Side-chain edits in a nanobody against a STAS/SEC14 domain protein

A tyrosine on one of the target's helices is the landmark of this site, with a strand phenylalanine and a helical serine among its neighbours. The target is a STAS/SEC14 domain-containing protein from an Acidobacteriota bacterium, possibly just one domain of it, and the binder is a 120-residue nanobody.

Target sequence: MVTMSSQLVWSEFPIEDRIRFIAHKGKQILLVDLSHCTAAELEKISRLVPSYVSTQPRGSILLLADFTGVAFDRSGITRLKEATVLDRPYLKRSAWVGTENLPKVFYEHMKTFSQRDLPIFKTREEALDWLVAEEK

Starting nanobody: DVQLVESGGGLVQAGGSLRLSCAASGFTFPPVGSYWGRQAPGKGREWVSGIFGFGGITAYASSVKGRFTISRDNAKNTLYLQMNNLKPEDTALYYCAKLVIENYKPKYYWGQGTQVTVSS

In silico complex, binder last:
Amino acid sequence: MVTMSSQLVWSEFPIEDRIRFIAHKGKQILLVDLSHCTAAELEKISRLVPSYVSTQPRGSILLLADFTGVAFDRSGITRLKEATVLDRPYLKRSAWVGTENLPKVFYEHMKTFSQRDLPIFKTREEALDWLVAEEK
Amino acid sequence: DVQLVESGGGLVQAGGSLRLSCAASGFTFPPVGSYWGRQAPGKGREWVSGIFGFGGITAYASSVKGRFTISRDNAKNTLYLQMNNLKPEDTALYYCAKLVIENYKPKYYWGQGTQVTVSS
């Protein structure tokens, strides 16, 4: 790997820390880490997620989104809704954590709009375990 | 085989403009991000601009914001950098790079670069 300059200013936020695949119990999970994001960061990350999910076969992705401490505005909410719709054909399962800051109206709207079960967990570990569990 | 080929560099007077192109081939998947970087003589590599995702979110280094515009033509697999109001400090080898996801890991591909020289 060629190291970048010590004056690297290639991202206002390190996108590779926010959207990445992580391994859990032998399976790959796409982590969308929105924790402590500003509304502007939420908007940008939400717009990028579809390009990551589309790198994988349809119906194959296990996705974890972490909203801990996130801030949002109308624009960020709109982009998040759009990402949910665009991501849907690629997702096998998805789970959310850290949803205390999300408006109840938004969460209920997203459940209706996505037409998917969106289970919420208290911790990432609980969500990760659920995502990799065999279903019957 | 992945290839990134830059073109459009040259000698230009201060205040002038150039348009750089980066032709891409050999990618199995679309890149999740595309970049322009530069390396001035005797200096390390500096990130200049990037374009990310399907919607084309752009970002710029503070030194070029307002003067440079990144764009792409997905049908031609070509990345562009429109450089206006060029200054002598913009003199550098300009190269493109692309970020893809391979086997669940980010991977960067780099071009060889095209020289831009801005005379005062």
């Amino acid at each position: 790997m060629v190291t970048m300059s010590s004056q690297l200013v290639w991202s206002e936020f390190p996108i590779e820390d926010r959207i990445r695949f992580i391994a859990h119990k032998g399976k790959q999970i796409l982590l969308v880490d929105l924790s402590h994001c500003t509304a502007a960061e939420l908007e940008k990350i939400s717009r990028l997620v579809p390009s990551y999910v589309s790198t994988q076969p349809r119906g194959s992705i296990l996705l974890l989104a972490d909203f801990t401490g996130v801030a949002f505005d109308r624009s960020g909410i709109t982009r998040l809704k759009e990402a949910t719709v665009l991501d849907r054909p690629y997702l096998k399962r998805s789970a959310w954590v850290g949803t205390e800051n999300l408006p109840k109206v938004f969460y209920e709207h997203m459940k209706t709009f996505s037409q998917r079960d969106l289970p919420i967990f208290k911790t990432r570990e609980e969500a990760l375990d659920w995502l990799v569990a065999e279903e019957k | 085989d992945v290839q990134l080929v830059e073109s459009g560099g040259g000698l230009v007077q201060a205040g002038g403009s150039l348009r750089l192109s980066c032709a891409a081939s050999g990618f199995t998947f679309p890149p999740v991000g595309s970049y322009w970087g530069r390396q001035a003589p005797g200096k390390g590599r500096e990130w200049v601009s990037g374009i990310f995702g399907f919607g084309g979110i752009t970002a710029y280094a503070s030194s070029v914001k307002g003067r440079f515009t990144i764009s792409r033509d997905n049908a031609k697999n070509t990345l562009y950098l429109q450089m206006n109001n060029l200054k002598p400090e913009d003199t550098a080898l300009y190269y493109c790079a692309k970020l893809v996801i391979e086997n669940y890991k980010p991977k960067y591909y780099w071009g060889q670069g095209t020289q831009v020289t801005v005379s005062s």

All structures and binding changes described here are computed predictions, not laboratory measurements. Residues are numbered sequentially along each chain, without an antibody numbering scheme. Every edit is made in the binder, on the best design so far.

Trial 1 makes I101H in CDR3, where the binder's Ile101 rests against target Phe21, Tyr52 and Thr55. Does this edit weaken or strengthen the predicted association with the target?

Prediction: It weakens it greatly, and Ile101 stays. The variant cannot be placed on the target with confidence, so there are no new contacts to interpret. A flat, polar histidine is probably a poor substitute for a branched hydrocarbon fitted against aromatic rings.

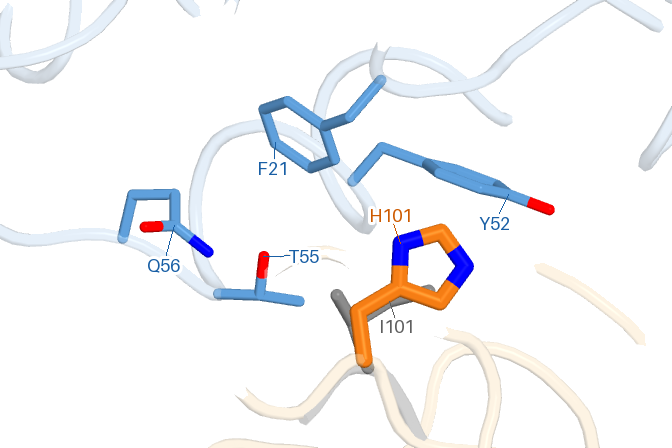
The I101H edit, with the old side chain in gray, the new one in orange, and target Phe21, Tyr52, Thr55 and Gln56 in blue. Dashes in these pictures mark polar contacts in a single prediction; the description keeps to bonds found in a majority of the models.

Trial 2 makes F54V in CDR2, where the binder's Phe54 lies along a target helix at Pro50, Ser51 and Ser54. If this were the only difference from the best design so far, would predicted binding remain the same?

Prediction: No, it would decrease, so the edit is dropped. Val54 has a backbone hydrogen bond with target Ser51, but the ring's packing is gone, and binder Ile101 loses touch with target Thr55. In this setting, valine seems too small to cover the helix as well.

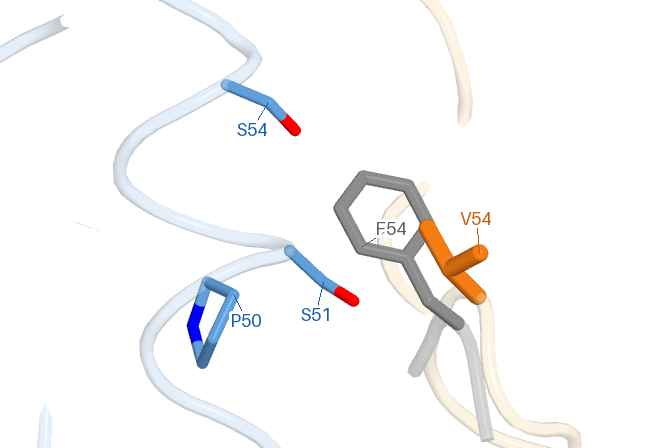
F54V beside target Pro50, Ser51 and Ser54.

Trial 3 combines I57V and Y108F. The binder's Ile57, in CDR2, contacts target Lys44, Arg47 and Leu48, while its Tyr108, in CDR3, hydrogen-bonds to target Glu16. How should this variant rank against the best design so far in predicted binding?

Prediction: About level with it, and neither edit is kept. Val57 reaches only target Arg47, and Phe108, lacking the hydroxyl, just grazes target Glu16. The lost contacts appear to matter little, though the two edits could be masking each other.

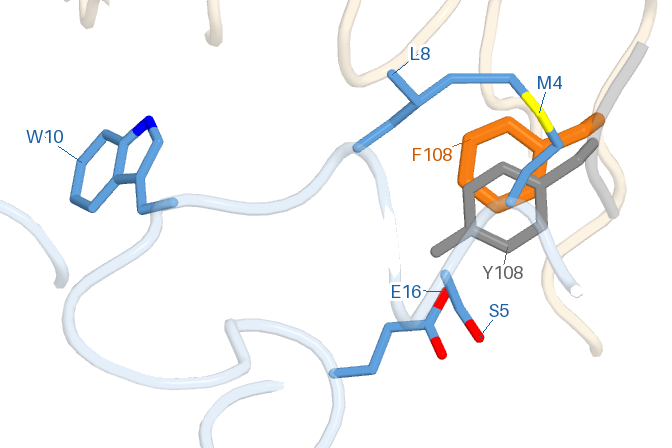
Y108F with target Met4, Ser5, Leu8, Trp10 and Glu16.

Trial 4 makes F52W in CDR2, where the binder's Phe52 leans on target Leu48. Is the modelled association weaker or stronger?

Prediction: Stronger, and F52W is carried forward. Trp52 still leans on target Leu48, while the framework's Trp110 loses contact with target Met4. The larger indole may cover the surface more fully, but the contacts themselves do not explain the gain.

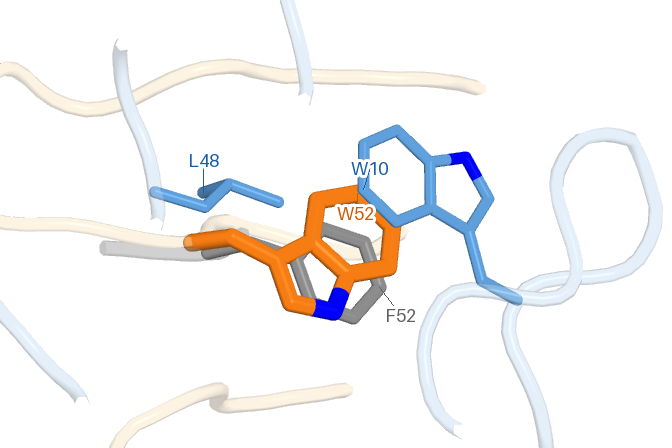
F52W near target Trp10 and Leu48.

Trial 5 pairs I57P with I101L. The binder's Ile57 touches target Lys44, Arg47 and Leu48, and its Ile101 touches target Phe21, Tyr52 and Thr55. With only these two differences, would predicted binding stay the same?

Prediction: No, it would fall sharply, and both edits are discarded. No reliable arrangement of the complex emerges. Proline could distort the CDR2 backbone, and leucine branches at a different carbon from isoleucine, which could spoil the CDR3 fit. The loss cannot be assigned to either edit alone.

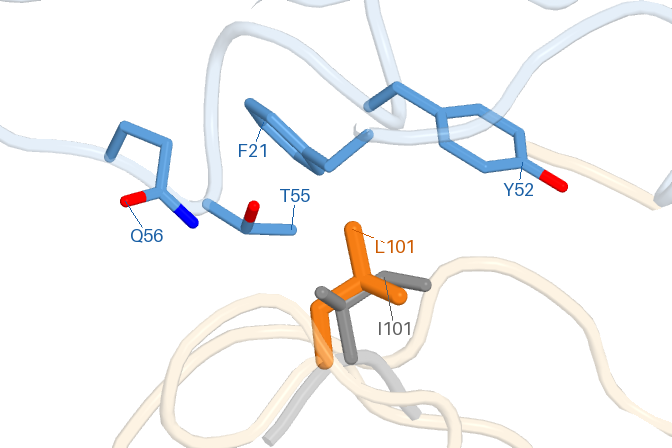
I101L with target Phe21, Tyr52, Thr55 and Gln56.

Trial 6 makes P106K in CDR3, where the binder's Pro106 only brushes target Glu16. Where should its predicted binding rank against the best design so far?

Prediction: Above it, so P106K joins F52W. Lys106 hydrogen-bonds to the backbone of target Glu16 and Ile19, and the binder's Tyr35 and Trp52 both gain hydrogen bonds to that glutamate. Proline cannot donate a hydrogen bond, whereas lysine carries a donor on a long, flexible arm. That reach, and a positive charge near the target's acidic Glu16 and Asp17, plausibly account for the gain.

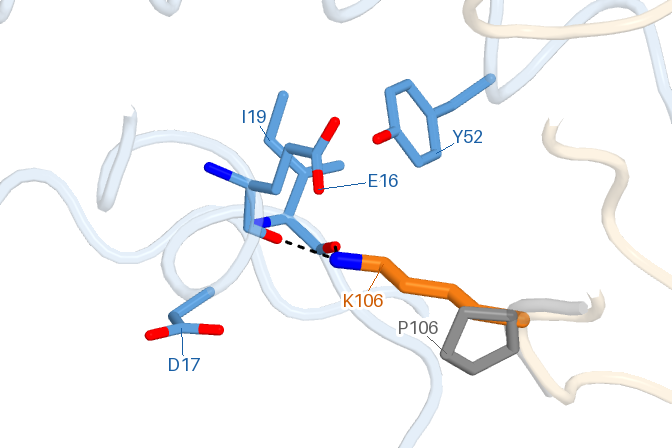
P106K among target Glu16, Asp17, Ile19 and Tyr52.

Trial 7 makes F54V on the design that now carries Trp52 and Lys106. Here the binder's Phe54 sits against target Pro50 and Ser51. Does the edit weaken or strengthen the predicted association?

Prediction: It weakens it, and the best design so far is unchanged. Val54 scarcely reaches target Ser51, and binder Ile101 again parts from target Thr55. As in trial 2, shrinking this side chain with no accompanying edit appears to loosen the fit along the helix.

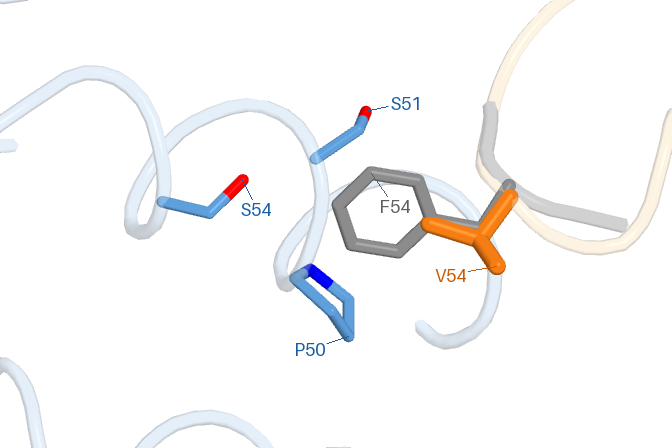
F54V next to target Pro50, Ser51 and Ser54.

Trial 8 makes I101W, replacing the CDR3 isoleucine that meets target Phe21, Tyr52 and Thr55. If nothing else differed, would predicted binding hold steady?

Prediction: No, it would drop steeply, so isoleucine remains. Trp101 contacts target Ile19, Phe21, Leu30 and Tyr52, but the nanobody moves on the target. The bulky ring probably fits only by displacing the binder, a reminder that touching more residues need not mean a better interface.

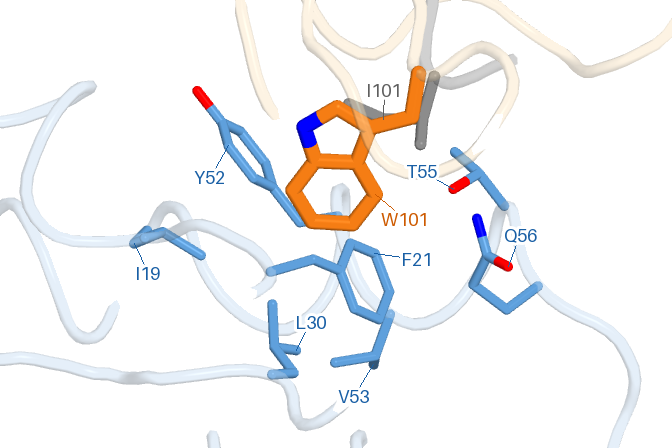
I101W amid target residues including Ile19, Phe21, Leu30, Tyr52 and Thr55.

Trial 9 makes G53A and F54V together in CDR2. The binder's Gly53 has only glancing contact with target Leu48 and Ser51, and its Phe54 lies against target Pro50 and Ser51. How should the pair rank against the best design so far in modelled binding?

Prediction: Above it, and both edits are carried forward. Ala53 and Val54 each form a backbone hydrogen bond with target Ser51, and Val54 nestles against target Pro50 and Ser51. Binder Val32 and Trp52 also close in on that serine, and binder Lys106 meets target Tyr52. Meanwhile, binder Ile57 leaves target Lys44 and Leu48, and binder Tyr108 loses its hydrogen bond to target Glu16.

Because F54V alone fares worse on the same background in trial 7, G53A is what makes the difference. Alanine is less flexible than glycine and may settle the loop where a short valine can reach the helix. Whether it would help with Phe54 still present is untested.

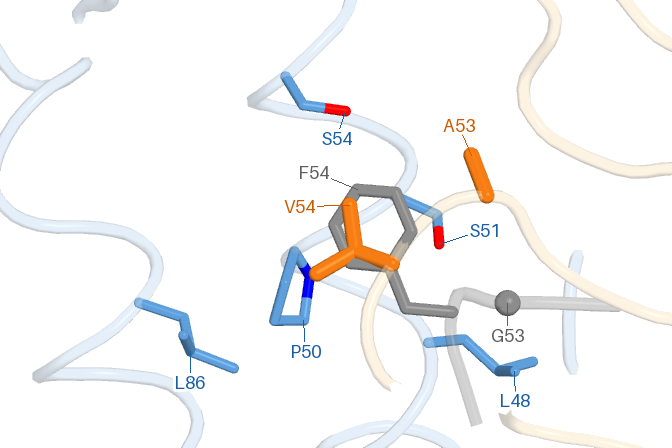
G53A and F54V with target Leu48, Pro50, Ser51, Ser54 and Leu86.

Trial 10 makes P31V in CDR1, where the binder's Pro31 skims target Ser51 and Thr55. Does this loosen or tighten the predicted association?

Prediction: It does neither to any clear degree, and Pro31 stays. The binder shifts position, and Val31 makes no consistent contact with the target. This residue probably lies too near the edge of the interface to contribute much.

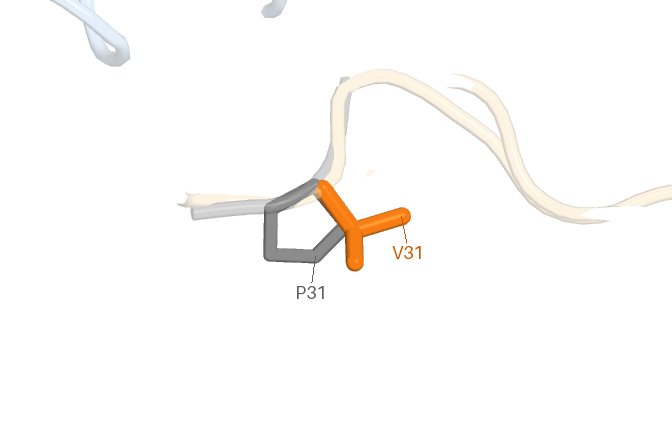
P31V, with no target residue close enough to be drawn.

Trial 11 makes V32L, one position along in CDR1, where the binder's Val32 presses on target Ser51 and Tyr52. Would predicted binding be the same with this edit alone?

Prediction: No, it would be far lower, and Val32 is retained. Leu32 keeps both partners and adds target Thr55, but the binder is repositioned. Its Trp52 comes away from target Ser51, while its Ile57 regains target Leu48. The longer side chain likely acts as a wedge where valine already fills the space.

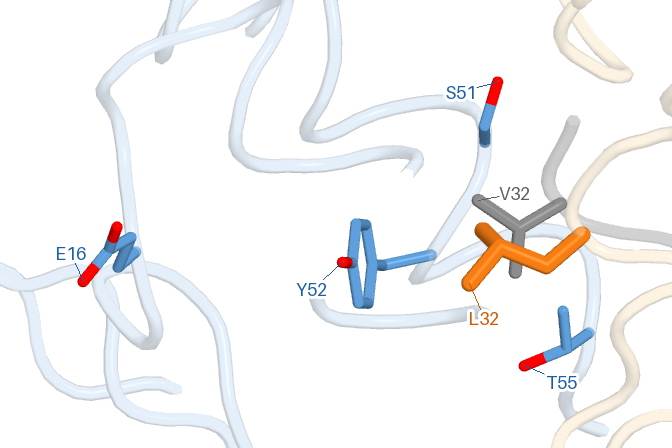
V32L with target Glu16, Ser51, Tyr52 and Thr55.

Trial 12 makes Y104F in CDR3, where the binder's Tyr104 lies over the target's strand residues Phe21 and Gln28. How should it rank against the best design so far in expected binding?

Prediction: Roughly level, so Tyr104 stays. Phe104 holds the same contacts and adds target Ile61. Elsewhere, binder Tyr35 settles against target Glu16 and binder Ile101 against target Gln56. The tyrosine hydroxyl appears dispensable.

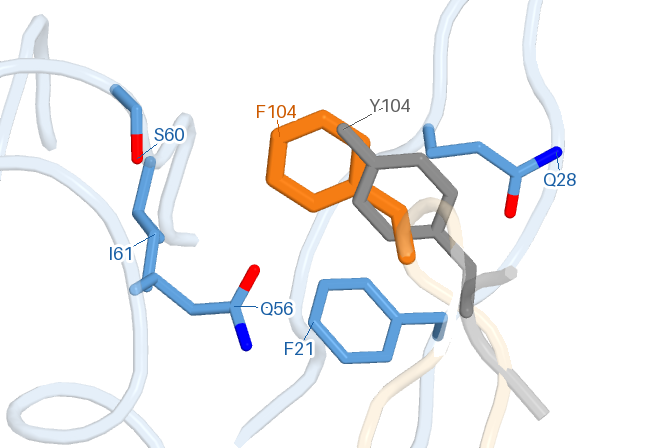
Y104F with target Phe21, Gln28, Gln56, Ser60 and Ile61.

Trial 13 makes A53S in CDR2, where the binder's Ala53 has a backbone hydrogen bond with target Ser51. Does the edit weaken or strengthen the computed association?

Prediction: It leaves it about the same, and the edit is not kept. Ser53 preserves the backbone bond and adds a side-chain hydrogen bond to target Ser51, while binder Ile57 touches target Leu48 again. The new bond may simply replace one that the hydroxyl would otherwise make with water.

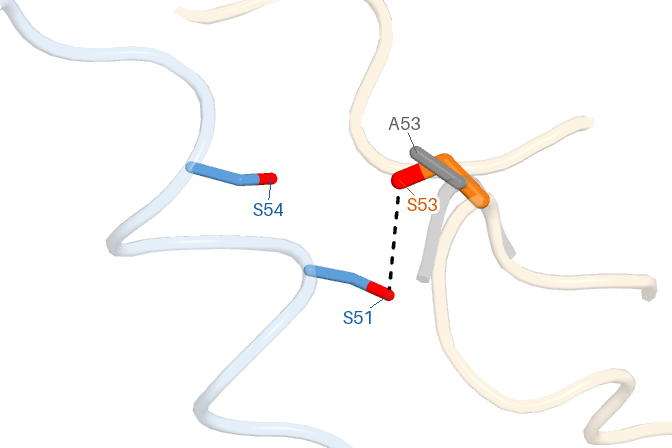
A53S beside target Ser51 and Ser54.

Trial 14 makes A53N, replacing the same alanine, whose link to target Ser51 is a backbone hydrogen bond. If this were the only difference, would predicted binding remain the same?

Prediction: Yes, approximately, and Ala53 stays. Asn53 keeps the backbone bond. Alanine, serine and asparagine all perform alike, which suggests that the backbone shape here matters more than the choice among these side chains.

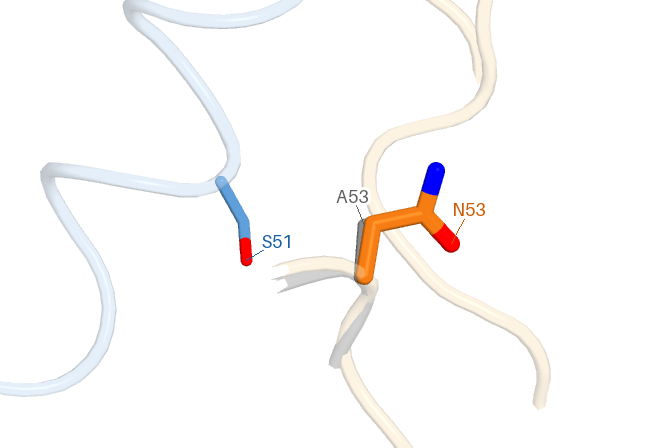
A53N beside target Ser51.

Trial 15 makes Y104N, exchanging the CDR3 tyrosine that covers target Phe21 and Gln28. Where should this variant stand against the best design so far in predicted binding?

Prediction: Far below it, and the edit is discarded. Asn104 touches only target Phe21, the nanobody shifts, and its Trp52 loses both its packing and its hydrogen bond with target Glu16. Since phenylalanine is tolerated here and asparagine is not, the aromatic ring probably helps hold the whole binder in place.

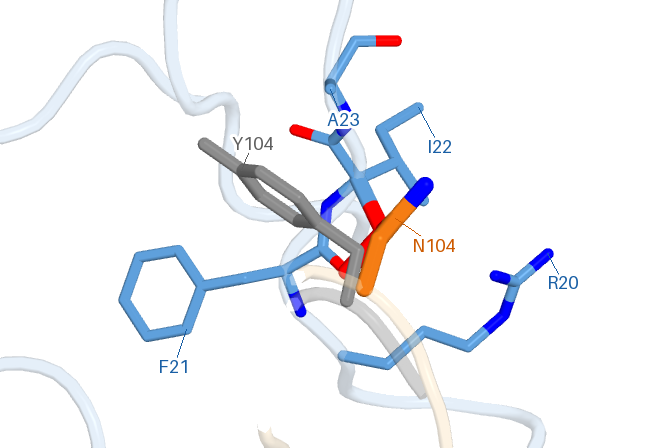
Y104N, with the old binder laid onto the new pose, near target Arg20, Phe21, Ile22 and Ala23.

The overall best design is the one from trial 9, carrying F52W, G53A, F54V and P106K. Its predicted binding is far better than that of the starting nanobody, and its interface is modelled with confidence.

Final nanobody: DVQLVESGGGLVQAGGSLRLSCAASGFTFPPVGSYWGRQAPGKGREWVSGIWAVGGITAYASSVKGRFTISRDNAKNTLYLQMNNLKPEDTALYYCAKLVIENYKKKYYWGQGTQVTVSS

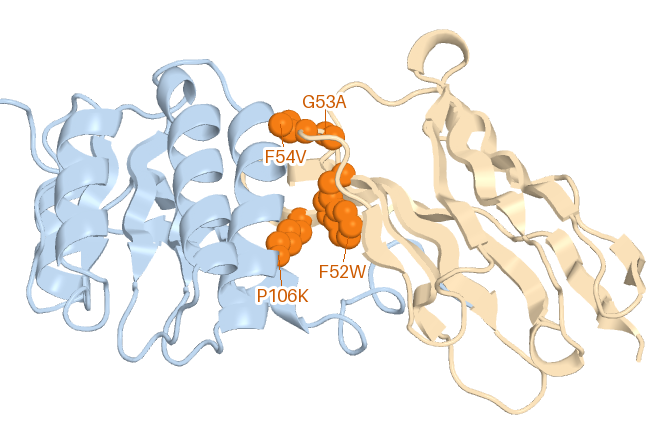
The whole final complex, with the target in pale blue, the binder in pale orange and the side chains that differ from the start as orange spheres.

What does this target want from a binder? Around its Phe21 and Tyr52, the predictions favor closely sized hydrophobic side chains: valine at binder position 32, isoleucine at 101 and an aromatic ring, tyrosine or phenylalanine, at 104. Along the target helix bearing Leu48 and Ser51, they favor tryptophan at binder position 52, followed by a loop that makes backbone hydrogen bonds to the serine, with alanine, serine or asparagine at 53 beside valine at 54. At target Glu16, they favor hydrogen-bond donors, with binder Lys106 reaching the target backbone and binder Tyr35 and Trp52 engaging the glutamate.

The predictions disfavor histidine or tryptophan at binder position 101, leucine at 32, asparagine at 104, valine at 54 while 53 is still glycine, and the combination of I57P with I101L. They are largely indifferent to P31V and to I57V paired with Y108F. Overall, they favor side chains that fit the available space and backbone hydrogen bonds that seat the loops, while extra contacts alone are no guarantee of a gain.